Q: The target is a LuxR family DNA-binding response regulator from Alphaproteobacteria.

Target sequence: MALEKLISIIDDDDSLRVALVGLVRSLGYRASGFSSAEEFLAAGGGAGSACVVTDIQMPGLSGIELKQRLVEGGCHAPVIMITARNEADLHERARASGAHCVLKKPFAPDALIDCLERALAS

Starting minibinder: QSRSESEEYLRKYRELFNKYYEMFQEEYEEYKKNNPGDEDEYDEYEDSLWKKYLKKFVEEVESL

In silico complex, binder last:
Amino acid sequence: MALEKLISIIDDDDSLRVALVGLVRSLGYRASGFSSAEEFLAAGGGAGSACVVTDIQMPGLSGIELKQRLVEGGCHAPVIMITARNEADLHERARASGAHCVLKKPFAPDALIDCLERALAS
Amino acid sequence: QSRSESEEYLRKYRELFNKYYEMFQEEYEEYKKNNPGDEDEYDEYEDSLWKKYLKKFVEEVESL
Repeated sequence: MALEKLISIIDDDDSLRVALVGLVRSLGYRASGFSSAEEFLAAGGGAGSACVVTDIQMPGLSGIELKQRLVEGGCHAPVIMITARNEADLHERARASGAHCVLKKPFAPDALIDCLERALAS
Repeated sequence: QSRSESEEYLRKYRELFNKYYEMFQEEYEEYKKNNPGDEDEYDEYEDSLWKKYLKKFVEEVESL
């Protein structure tokens, strides 16, 4: 029953990726983790994802570029972006890209939970 | 009963995550207080410190 919604998590930080996968599963969702945008796209991309959580600054494709690729490919799942830096320019670019939420690392678990609940309610 | 146990595990998972987040916050604020002239290095220190606490969290939750 609770296995219907899949949350995809993309972050090159192994520990954060594992922690977020576990947190999302603890809420009753399915979760899959990927270490890069390329790995996620090779696995089928956003097809079947109810929500995508992605780091912005990654080797290779950025989270902003990933979102563009998903939209161009017909995936309209909400995207939550995570950033390591307090750079206003990066936050503005993420907002302009249409990200549902932008979270600054480090963040309390409730911040991600709140973003997910809002994203999935629509 | 087993539903009750699952809810307890999920509650513990979130509590542990918050515990390590709070420990990180305390140590980072102490670092900033003791190093007021090093603002250019704060972001990199914050990132490395958080990764340290995340690793500890993952190790603890895997042992549950």

A: All the structures and binding outcomes here are computational predictions, with no measurement behind them.

Q: The first step edits the binder with D47H and F57Y. What happens?

A: The modelled interaction gets weaker, so the starting sequence remains the working design. Binder D47 has no regular partner on the target, while F57 rests against target A19. The variant cannot be placed reliably, which leaves its contacts unknown. A hydroxyl may be unwelcome beside the alanine's methyl group, but either edit could be responsible.

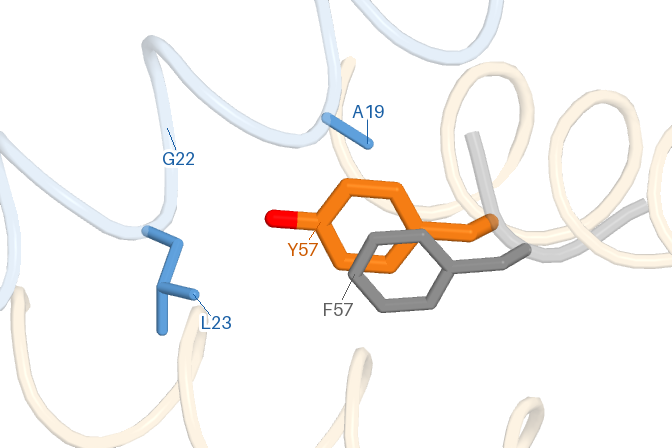
Binder edit F57Y near target A19, G22 and L23, with the old side chain gray, the new one orange and target residues blue. Each close-up shows one of several predicted models, with close polar atoms joined by dashes; the discussion ignores those that don't recur across predictions.

Q: What about D43E together with W50L?

A: That pair is inferior by the score and is dropped. Beforehand, binder D43 only grazes target R85, and binder W50 lies against target P106. Afterward, the binding arrangement is uncertain. Leucine offers a proline less surface than a tryptophan ring does, a plausible cost that this step cannot separate from the effect of D43E.

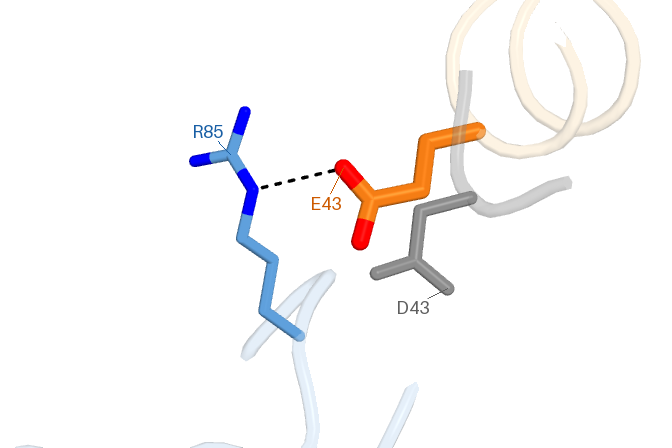
Binder edit D43E beside target R85.

Q: How does the binder respond to Y13G and E46W?

A: These edits are predicted to destabilize the complex, and neither is kept. Binder Y13 hydrogen-bonds to the backbone of target A19 and covers G22 and L23, while binder E46 meets target P106. Glycine removes the tyrosine side chain and tends to loosen helices, and tryptophan adds considerable bulk. With no dependable model of the new complex, both remain possible causes.

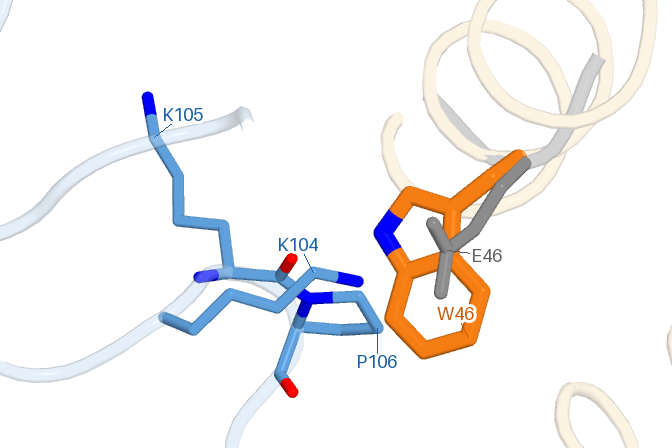
Binder edit E46W, overlaid on the earlier design's pose, with target K104, K105 and P106.

Q: And Y21F on its own?

A: The modelled interaction is essentially unchanged, and the working design stays as it is. Either ring at binder position 21 sits against the target loop of P106, F107 and A108, so the hydroxyl seems dispensable. Binder Y13 picks up a hydrogen bond to the backbone of target V18, without evident benefit.

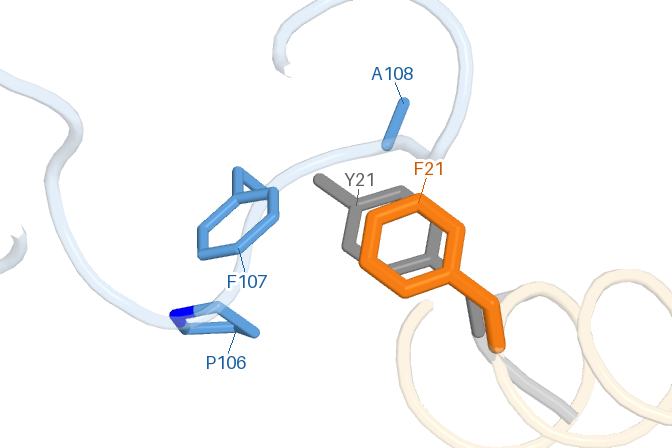
Binder edit Y21F beside target P106, F107 and A108.

Q: Suppose Y21F comes with L54I?

A: The modelled interaction gets much stronger, and both edits enter the working design. Binder L54 touches target L16, whereas I54 reaches S15 too. The binder's ring at 21 keeps target F107 and A108 and trades P106 for P109. Elsewhere, binder Y13 gains target S26, and binder W50 gains target L16 and K105.

Since Y21F alone is neutral, L54I appears to make the difference, at least alongside F21. Isoleucine branches closer to the backbone than leucine, which may seat the binder's second helix more snugly.

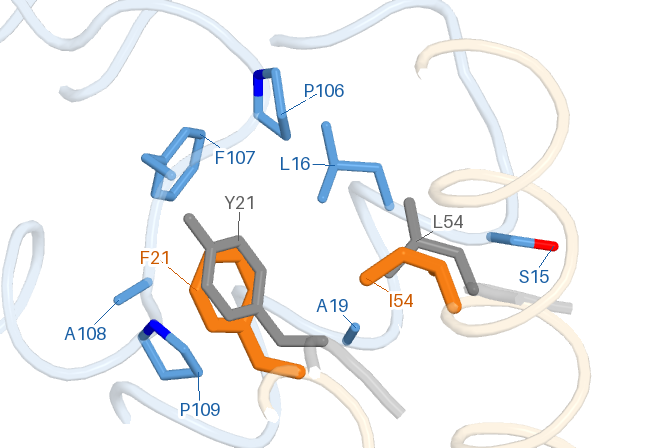
Binder edits Y21F and L54I with target S15, L16, A19 and P106 through P109.

Q: Where do F21D and V58N lead?

A: To a design that is far inferior by the score, so it is set aside. In the working design, binder F21 contacts target F107, A108 and P109, and binder V58 contacts target V18 and A19. The variant has no trustworthy placement. Both edits bring polar groups to nonpolar patches, where shedding water is probably costly, though their separate effects are unknown.

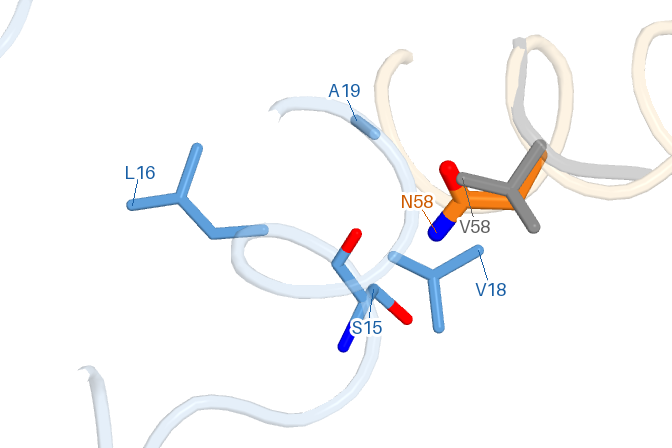
Binder edit V58N, superimposed on the earlier design's pose, with target S15, L16, V18 and A19.

Q: What does F57I do?

A: It is predicted to destabilize the complex greatly, so F57 stays. The phenylalanine reaches target A19, but isoleucine holds no lasting contact. Binder Y13 shifts too: it now leans on target A19, but loses its hydrogen bond to that backbone and its contacts with target L23 and S26. Binder L10 gains target R25. The F57 ring may therefore both cover the alanine and help position Y13.

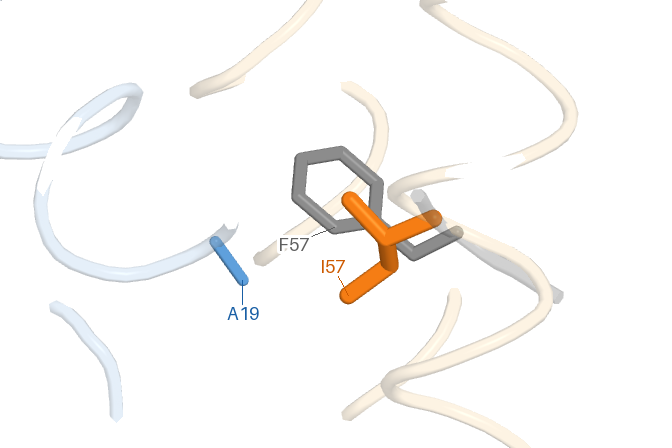
Binder edit F57I beside target A19.

Q: What comes of pairing Q1E with E46D?

A: The modelled interaction gets much weaker, and both edits are discarded. Binder Q1, at the tip of the chain, has no consistent target partner. In the working design, binder E46 forms a salt bridge with target R85 and rests on P106. Aspartate keeps the charge but is one carbon shorter, so it may reach them poorly. That remains a guess, because the variant's placement is uncertain and Q1E comes with it.

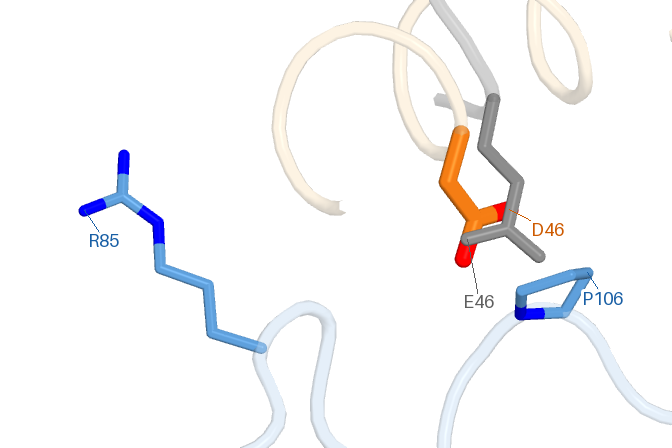
Binder edit E46D near target R85 and P106.

Q: The next step is L10K. How does it fare?

A: It is superior by the score and joins the working design. Lysine lies against target S26 just as leucine does, and the new contact appears a turn along the binder's first helix, where R14 hydrogen-bonds to the backbone of that serine. A flexible side chain with a charged tip may suit this polar edge and let R14 settle.

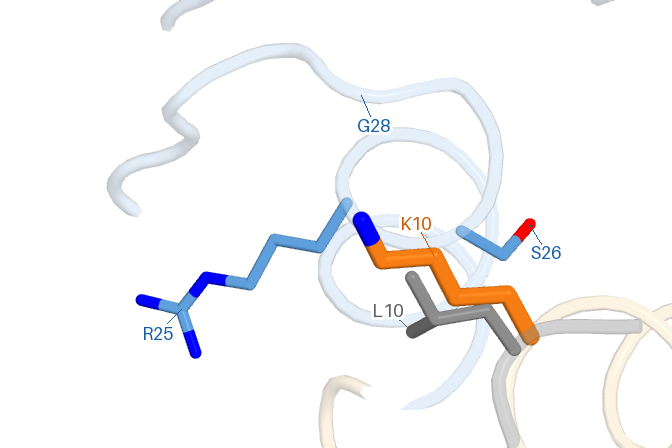
Binder edit L10K with target R25, S26 and G28.

Q: What happens with W50L by itself?

A: The complex is predicted to be much less stable, and the edit is rejected. Binder W50 spans target L16, K105, P106 and F107, while leucine reaches only K105 and P106. Other contacts slip too: binder F21 loses target P109, binder E46 loses target P106, and binder V58 loses target A19. A new contact between binder N18 and target P109 and a salt bridge between binder E46 and target K104 do not compensate. Leucine seems too small to link the target's helix at L16 with its loop at P106.

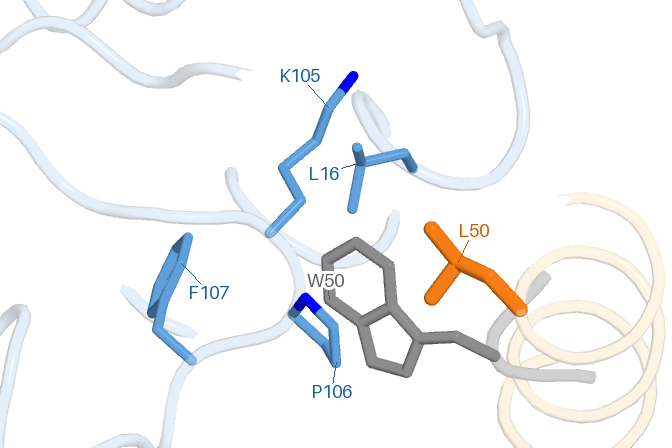
Binder edit W50L among target L16, K105, P106 and F107.

Q: How about R14Y?

A: It is inferior by the score, so the arginine is retained. Binder R14 touches target S26 and hydrogen-bonds to its backbone. Tyrosine turns instead to target P109, D110 and I113, with a hydrogen bond to D110. Target P109 also swaps binder F21 for binder N18, and binder I54 gains target A19. Having more partners is no guarantee of improvement, and the hold on S26 may be worth more than what replaces it.

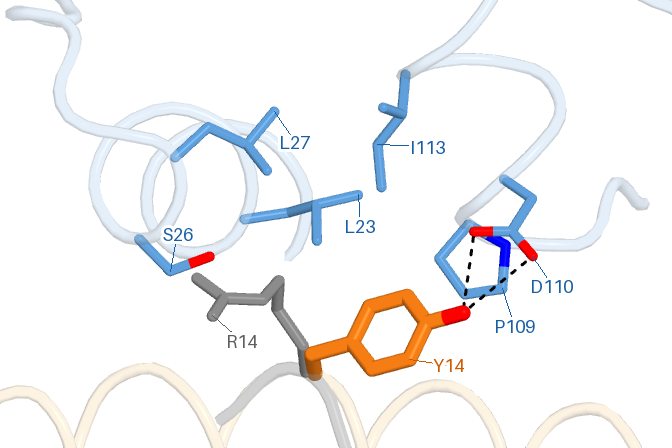
Binder edit R14Y with target L23, S26, L27, P109, D110 and I113.

Q: What is the result of N18R with W50F?

A: Together they are predicted to stabilize the complex, and both are carried into the working design. Binder N18 only brushes target P109 and D110, whereas the longer, positively charged arginine makes a salt bridge with D110. Binder F50 gives up tryptophan's contacts with target K105 and F107 but, unlike leucine, still touches both L16 and P106. The new charge pair may supply the gain while the smaller ring suffices, although neither edit is seen alone.

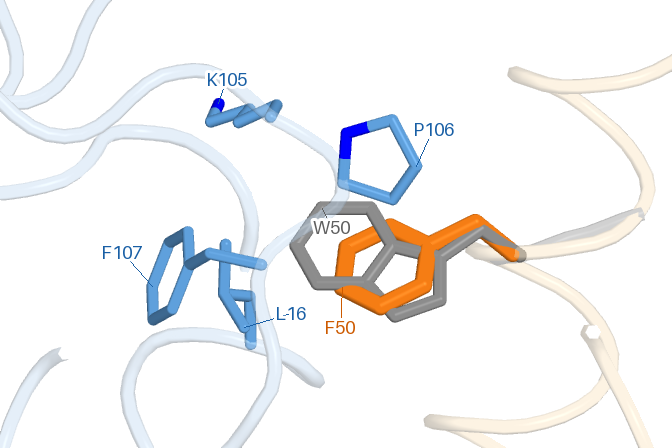
Binder edit W50F among target L16, K105, P106 and F107.

Q: And Q1N?

A: It is about level by the score and is not adopted. Neither glutamine nor asparagine at the binder's first position stays in touch with the target, which fits the lack of effect.

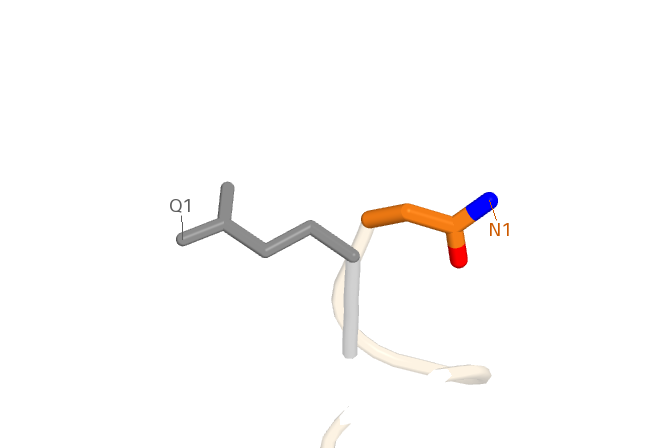
Binder edit Q1N, with no target residue near enough to draw.

Q: How do F17Y and F21H turn out?

A: The modelled interaction gets far weaker, so both phenylalanines remain. Binder F17 nestles against target A19, L20, L23 and P109, but tyrosine keeps only L23 and P109. Binder F21 covers target P106 through P109; histidine loses P109 while adding hydrogen bonds to the backbone of F107 and A108. Binder R18, I54 and V58 pick up target P109, A19 and S15 respectively, and binder E46 no longer presses against target R85. Both edits put polar atoms into a largely nonpolar region, probably at a cost the hydrogen bonds cannot repay, though the share of each is unknown.

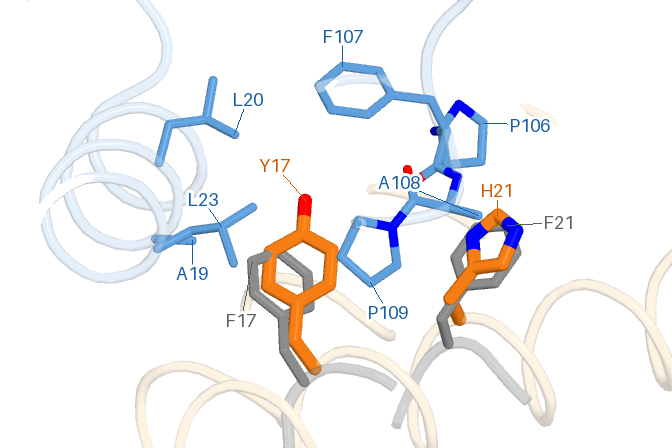
Binder edits F17Y and F21H with target A19, L20, L23 and P106 through P109.

Q: What follows from E46K and D47Q?

A: The predicted stability hardly moves, and the working design is left alone. Binder E46 has a salt bridge with target R85 and lies against P106. Lysine keeps P106 but loses the bridge and brings its positive charge near target K104. Meanwhile binder position 47, previously without a partner, now touches target K105 and hydrogen-bonds to its backbone through the glutamine. A loss at 46 and a gain at 47 may be cancelling out.

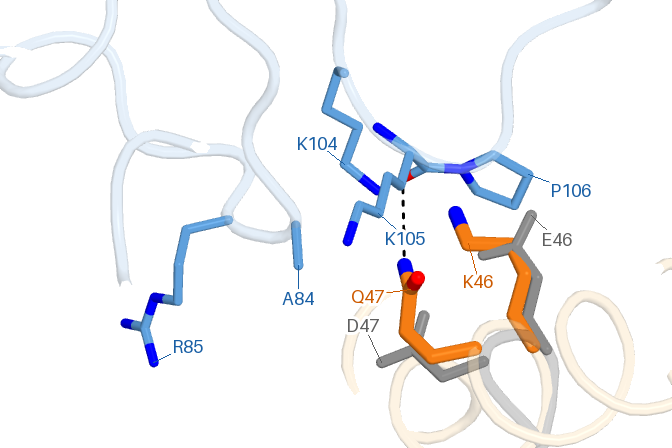
Binder edits E46K and D47Q near target R85, K104, K105 and P106.

Q: What about E46Y?

A: That variant is far inferior by the score and goes no further. Tyrosine keeps target P106 but exchanges glutamate's salt bridge with R85 for a contact and a backbone hydrogen bond at K105. Binder R18, F50 and I54 gain target P109, K105 and A19 respectively, while binder F21 loses P109 and binder V58 loses A19. The lysine variant also lacks the bridge yet holds level, so the bulky ring may do additional harm by shifting the surrounding fit.

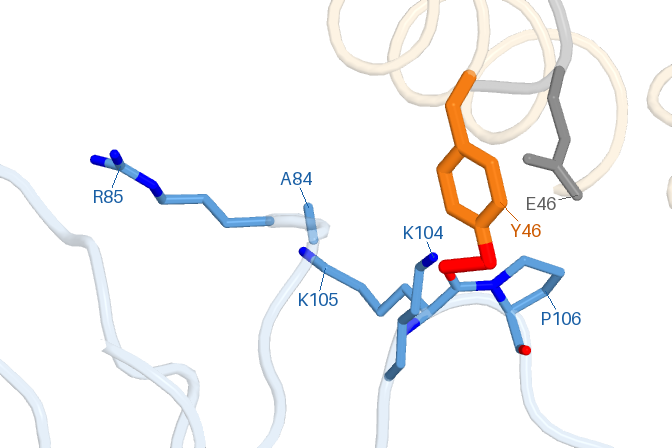
Binder edit E46Y near target R85, K104, K105 and P106.

Q: What do I54F and K55L do?

A: They are predicted to destabilize the complex sharply, and neither is taken up. Binder I54 contacts target S15 and L16, and phenylalanine adds A19. Binder K55 just skims target S15, and leucine there has no regular partner. Around target R85, binder D43 gains a contact and binder D47 a salt bridge, while binder E46 lies less closely. Binder F17 loses target L20, and binder V58 loses target V18. The larger ring may wedge these neighbours away, but K55L could also contribute.

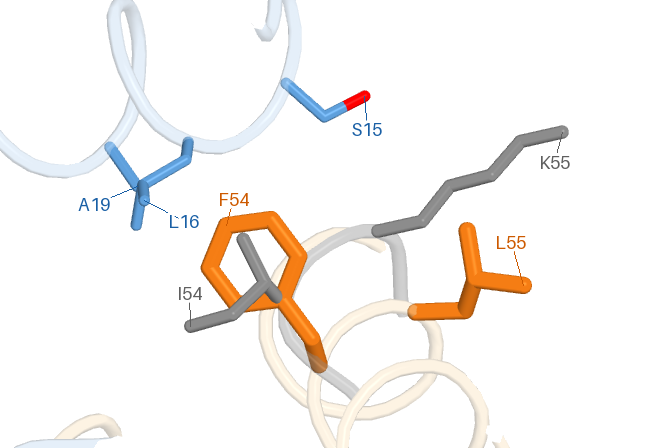
Binder edits I54F and K55L with target S15, L16 and A19.

Q: Which design comes out best overall?

A: The working design with L10K, N18R, Y21F, W50F and L54I. It is far superior to the start by the score, and its interface is predicted with confidence.

Final sequence: QSRSESEEYKRKYRELFRKYFEMFQEEYEEYKKNNPGDEDEYDEYEDSLFKKYIKKFVEEVESL

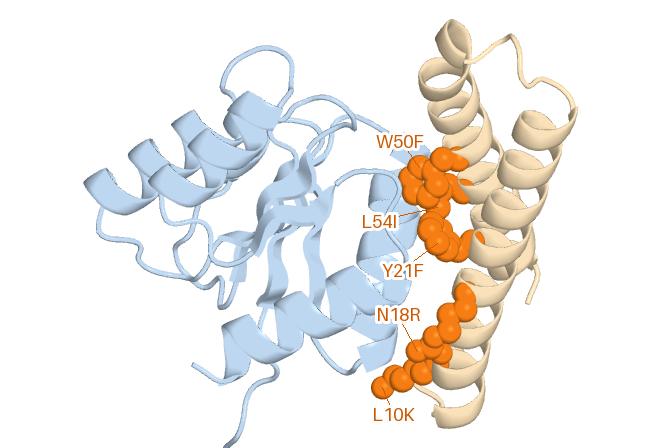
The whole final complex, with the target pale blue, the binder pale orange and the side chains that differ from the start as orange spheres.

Q: So what does this target want from a binder?

A: The predictions favor a nonpolar core of well-fitted side chains. On the binder's first helix, F17 covers target A19, L20, L23 and P109, F21 lies along target P106 through P109, and F24 meets target P106. Binder Y13 covers target G22, L23 and S26 and hydrogen-bonds to the backbone of A19 and L23. On the second helix, they favor an aromatic ring at 50 linking target L16 and P106, isoleucine at 54 against target S15 and L16, phenylalanine at 57 on target A19, and valine at 58 against target V18 and A19.

Around the rim, the favored design uses charged side chains: binder K10 and R14 at target S26, binder R18 opposite target D110, and binder D43 and E46 opposite target R85.

The predictions disfavor replacing the binder's ring at 50 with leucine or at 57 with isoleucine, and placing tyrosine at 14 or 46. Less certainly, since those edits come in pairs, they also disfavor added polarity at 17, 21, 57 or 58, glycine at 13, a shorter acid at 46 and a bulky ring at 54.